Mutating a minibinder against bacterial HU-beta

The binder covers a largely nonpolar surface of the DNA-binding protein HU-beta, formed by its N-terminal helices, a strand and adjoining loop, and its C-terminal helix.

Target sequence: MNKAELIEAIADAANLTKADAGRALDAVIDAITDALKKGDTVSLVGFGSFAVKERAERQGRNPQTGDSITIKAAKIPSFKCGKALKDAVN

Starting binder, 86 residues in three helices: SSSSKAEAVIVIAIIDSVIAAFVLKSGKASIETVDELIREIEKTIKALEEAEKEASEEDRRIIRRLLQSMRSNLENLRRLKRRLQS

All structures and effects described here are model predictions, untested by experiment. Each round mutates the best design so far, called the reference. Residues belong to the binder unless assigned to the target.

Round 1. Predicted engagement of the target wanes with T33N and E36L. In helix 2, T33 grazes target G46 and A84, and E36 grazes target V45. The variant has no reliable bound pose, which such marginal contacts do not explain, and the starting design remains the reference.

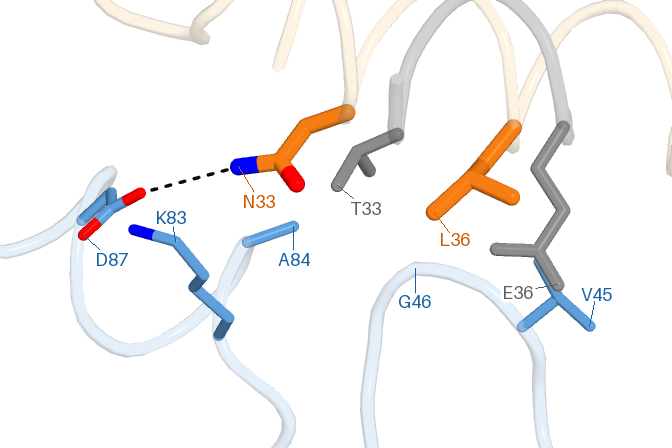
T33N and E36L near target V45, G46 and A84, with old side chains gray, new ones orange and target residues blue. Each close-up shows one of several predicted models, with close polar atoms joined by dashes; the text goes by what most predictions agree on, which may be fewer bonds.

Round 2. Introducing S69A and N73H is expected to raise binding. In helix 3, position 69 trades a hydrogen bond to the backbone of target A14 for packing against that residue, a natural pairing of methyl groups. H73 hydrogen-bonds to the backbone of target A13, where asparagine had no stable contact. Either could help, and both enter the reference.

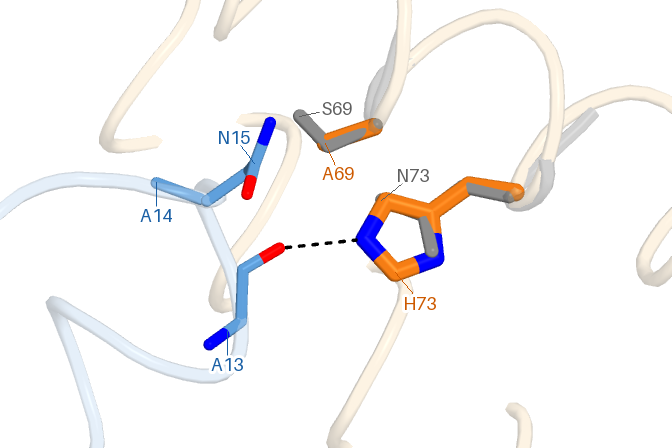
S69A and N73H beside target A13, A14 and N15.

Round 3. The modelled effect of I19W and R65L is reduced engagement. I19, in helix 1, lies against target L44 through F47, while R65, in helix 3, hydrogen-bonds with target N15. Tryptophan may be too bulky, and leucine has no side-chain donor. No dependable pose emerges, so both are dropped.

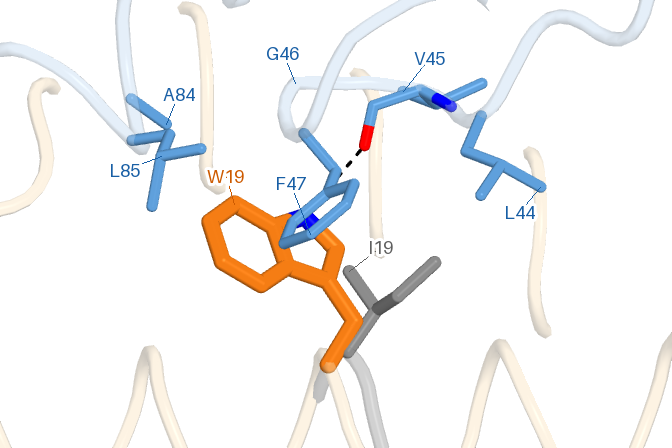
I19W with target L44, V45, G46 and F47.

Round 4. Computed engagement by the E36Q, L37H variant weakens. In helix 2, Q36 still rests on target V45, but H37 shifts from that valine to target G46, perhaps because a polar ring suits it less than leucine. I19 loses target G46, and L66 loses target L16. The reference stands.

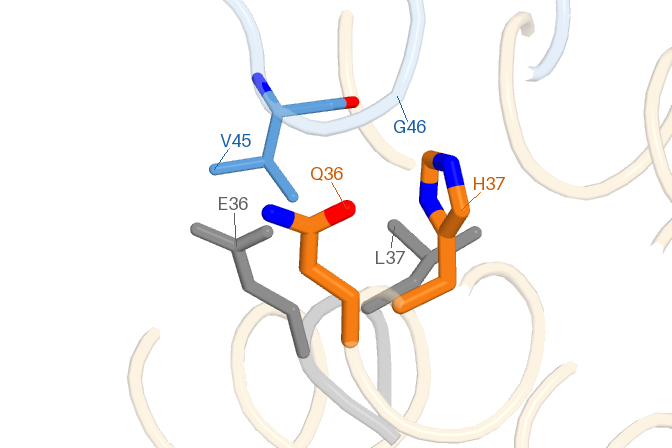
L37H and E36Q beside target V45 and G46.

Round 5. Introducing S17H and I19R is predicted to lower binding sharply. In helix 1, histidine replaces a small serine against target A14, and arginine brings a long, charged chain to the nonpolar patch around target L44 and F47. Crowding or buried charge could explain the lack of a credible pose. Neither is kept.

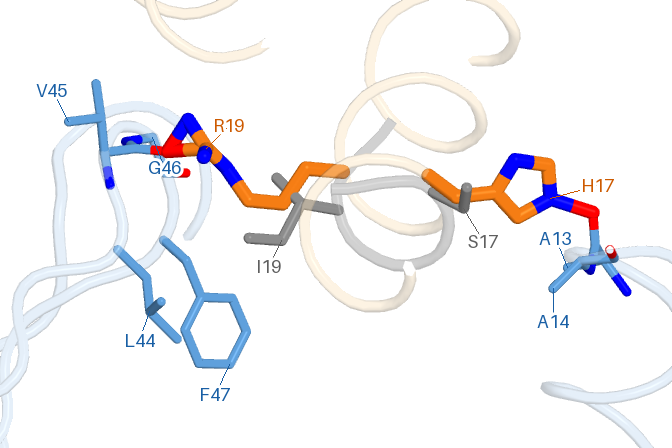
I19R and S17H with target A13, A14 and L44 through F47.

Round 6. For I19N alone, predicted engagement falls below the reference. The model cannot place this variant with confidence, suggesting that here a short amide does not make up for isoleucine's packing on target L44 through F47. Isoleucine stays.

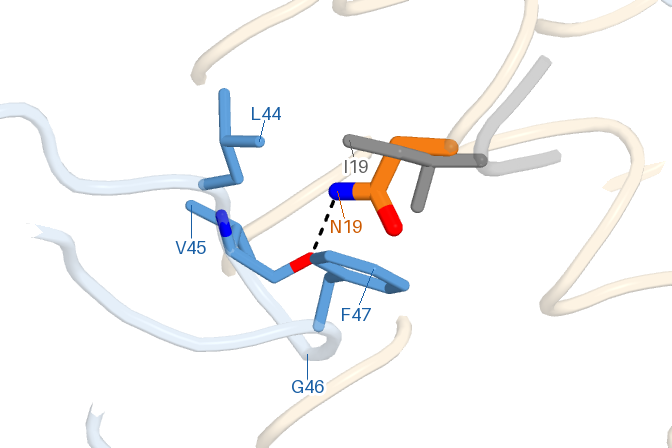
I19N beside target L44, V45, G46 and F47.

Round 7. Modelled engagement by the I15M variant persists essentially unchanged. Methionine occupies the same helix 1 site against target V28 and L44, which appears to accept either branched or flexible hydrophobic chains. The reference keeps I15.

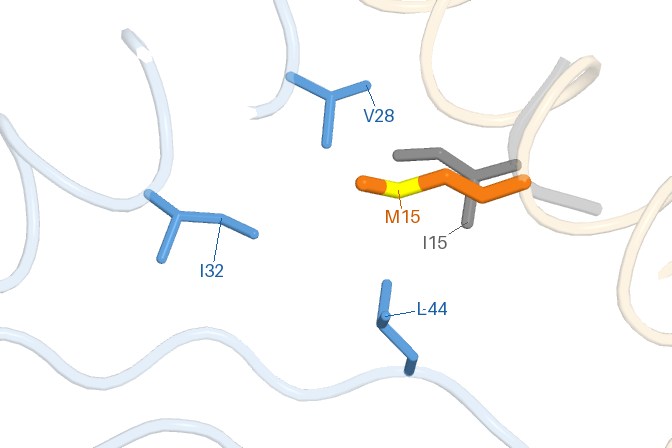
I15M with target V28, I32 and L44.

Round 8. Introducing F22R and R65G is expected to lower binding. In helix 1, F22 covers target A84, L85 and A88, a nonpolar patch where arginine finds no lasting contact. G65 gives up the hydrogen bonds with target N15 and may loosen helix 3. S26 and L66 also lose target A88 and L16, respectively, and the pair is discarded.

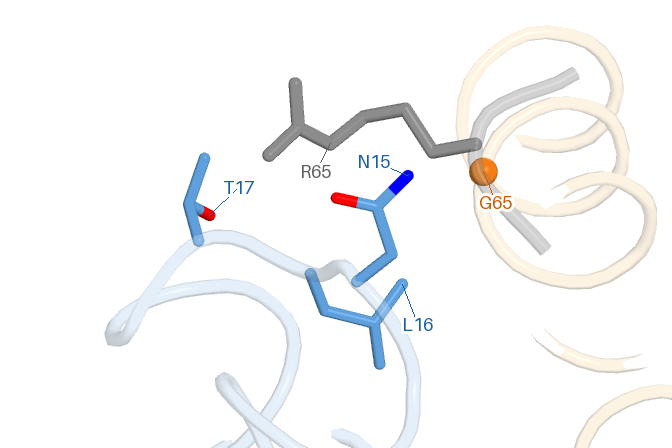
R65G near target N15, L16 and T17.

Round 9. With S17T and A69G, computed engagement is reduced. Both positions pack against target A14, from helices 1 and 3. Threonine adds a branch, while glycine removes a methyl group and favors helices less. Either might unsettle the site; no reliable pose is found, and neither is retained.

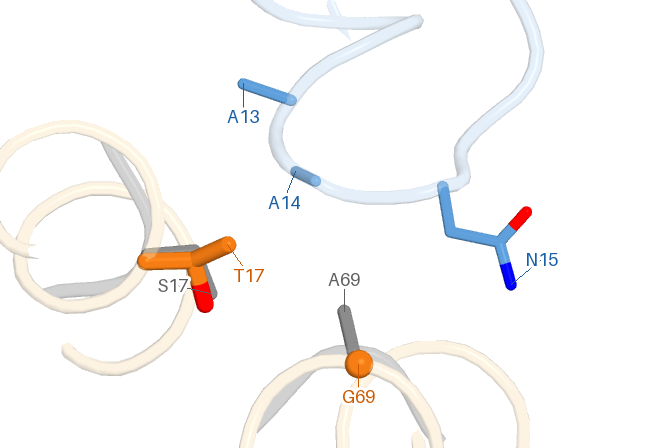
S17T and A69G around target A13, A14 and N15.

Round 10. Predicted engagement by the I15M, V23I variant intensifies. In helix 1, M15 keeps target V28 and L44, and I23, like valine, only brushes target A84. I19 loses target G46 and S26 loses target A88, so the contacts do not explain the gain. Since I15M alone was neutral, V23I or the combination is probably responsible. Both join the reference.

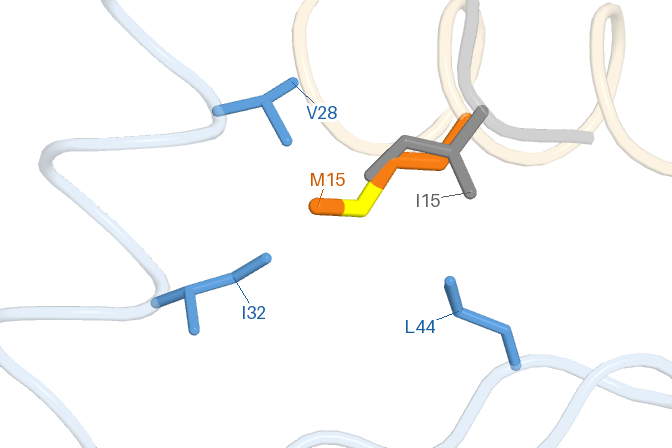
I15M with target V28, I32 and L44.

Round 11. Introducing K28Y and H73Y is predicted to weaken binding greatly. The loop residue K28 hydrogen-bonds to the backbone of target D87 and N90; tyrosine only packs on target D87 and lacks a charge to complement it. Y73 keeps the bond to target A13 and adds packing there, but A69 loses target A14, possibly displaced by the larger ring. Both are rejected.

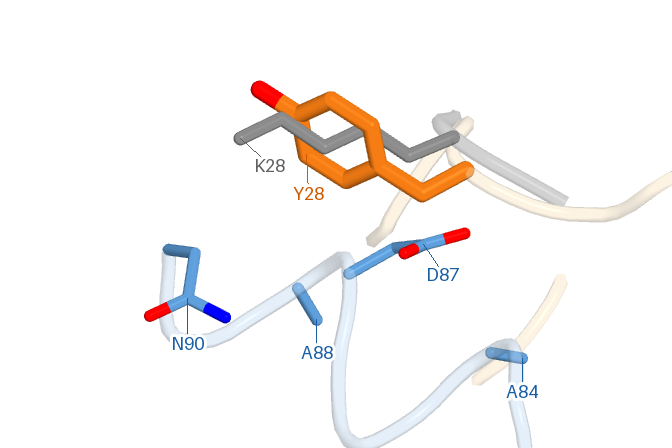
K28Y near target A84, D87, A88 and N90.

Round 12. The modelled effect of S17V and A29W is weaker engagement. V17 touches target A13 as well as A14, whereas W29, in the loop, loses alanine's faint contact with target A84. I19 regains target G46 while I14 loses target L16, hinting that added bulk shifts helix 1. The reference is unchanged.

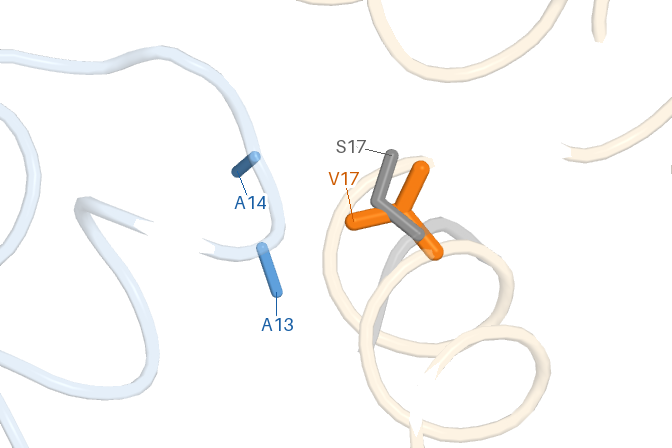
S17V beside target A13 and A14.

Round 13. Computed engagement by the I19P, K46R variant wanes steeply. P19 keeps target F47 but loses target L44, although I23 now packs on target A84. Position 46, in helix 2, has no consistent target contact either way. Proline, which lacks the backbone NH a helix needs, is the likelier cause. Neither is carried forward.

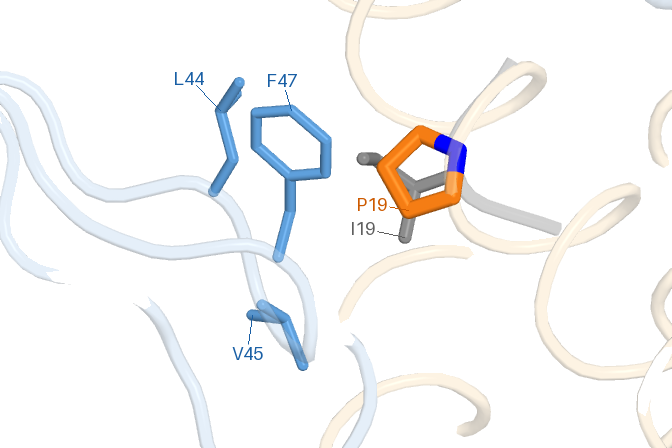
I19P with target L44, V45 and F47.

Round 14. Introducing I19N is expected to raise binding. Asparagine gives up target F47, keeps target L44 and hydrogen-bonds to the backbone of target V45, while F22 loses target A88 and L66 loses target A14. The same mutation fared worse in round 6, before I15M and V23I, which may position the amide to reach that backbone. N19 enters the reference.

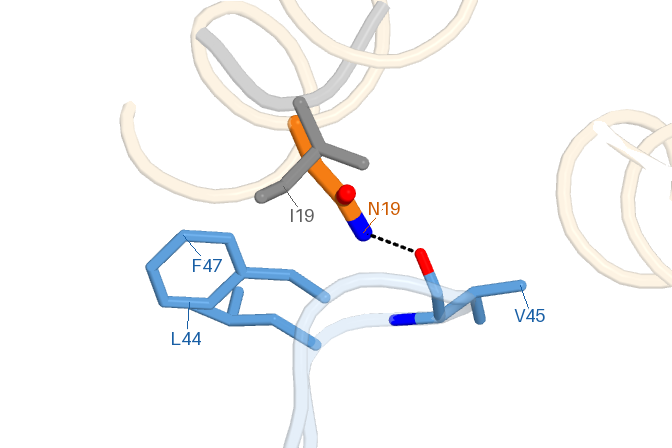
I19N with target L44, V45 and F47.

Round 15. With E7R and L24T, predicted engagement improves. Neither helix 1 position contacts the target steadily, before or after, but F22 recovers target A88. Any benefit is presumably indirect, and both mutations are kept.

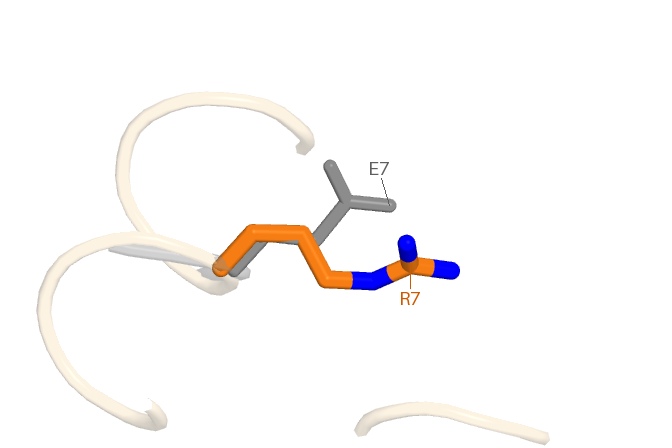
E7R, with no target residue close enough to be drawn.

Round 16. Modelled engagement by the I23R, L66W variant drops sharply. I23 skirts target V45, G46 and A84, and L66, in helix 3, rests on target A14. A charge or a large ring may fit poorly at these nonpolar sites. No trustworthy pose remains, and the reference stands.

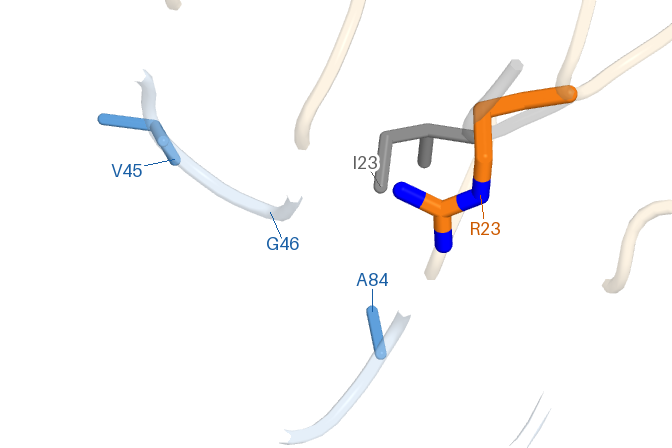
I23R near target V45, G46 and A84.

Round 17. Introducing F22A and A69M is predicted to lower binding severely. Alanine removes the ring spanning target F47, A84, L85 and A88, while methionine puts a long chain against target A14. A cavity, a clash or both could explain the absence of a convincing pose. Both are dropped.

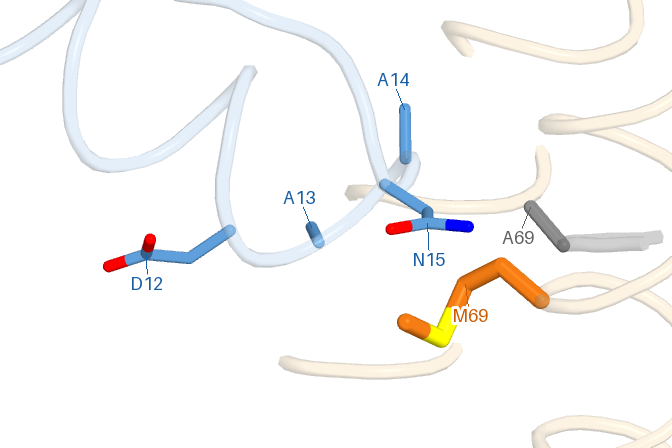
A69M beside target D12, A13, A14 and N15.

Round 18. For I14V and S72R, computed engagement exceeds the reference. In helix 1, the smaller V14 keeps target A24 but releases target L16. In helix 3, R72 just reaches target D12 and A13, where serine had no stable contact. V11 gains target A27 and I62 gains target D20, suggesting closer seating, though neither mutation can be credited separately. Both are adopted.

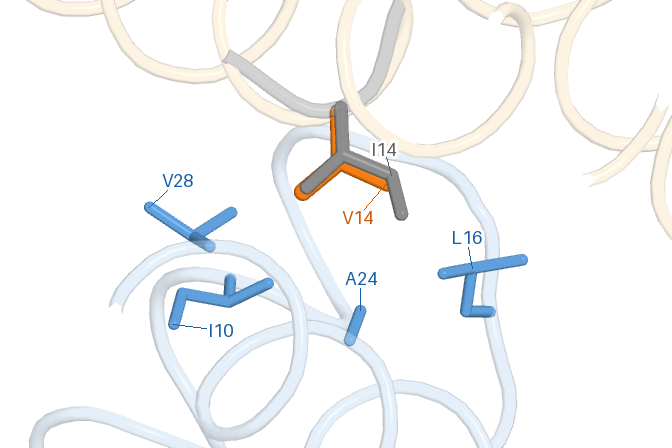
I14V among target I10, L16, A24 and V28.

The best design is that of round 18, carrying E7R, I14V, I15M, I19N, V23I, L24T, S69A, S72R and N73H. It has a confidently modelled interface and is predicted to bind far better than the start.

Final binder: SSSSKARAVIVIAVMDSVNAAFITKSGKASIETVDELIREIEKTIKALEEAEKEASEEDRRIIRRLLQAMRRHLENLRRLKRRLQS

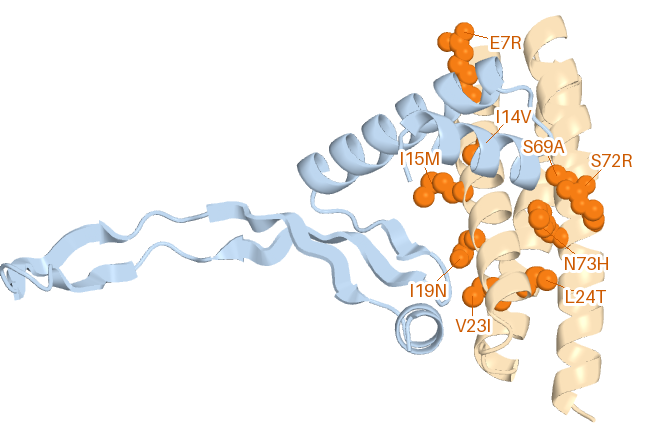
The final complex, with the target pale blue, the binder pale orange and side chains that differ from the start as orange spheres.

The predictions favor a hydrophobic face on helix 1: V11 and V14 against target A24, A27 and V28, methionine or isoleucine at 15 against target V28 and L44, V18 against target I10, and an aromatic F22 over target F47 and the C-terminal helix. Position 19 prefers asparagine bonded to the backbone of target V45, but only once M15 and I23 are present. Helix 2 covers that same valine through T33, E36 and L37.

Around target A14 the models favor small side chains, S17 and A69, with L66 alongside. At the rim they favor hydrogen-bond donors: K28 to target D87, R65 and Q68 to target N15, and H73 to target A13. Judging from paired mutations, the changes to avoid are bulk around target A14, tryptophan, arginine or proline at 19, arginine at 23, and loss of F22, K28 or R65.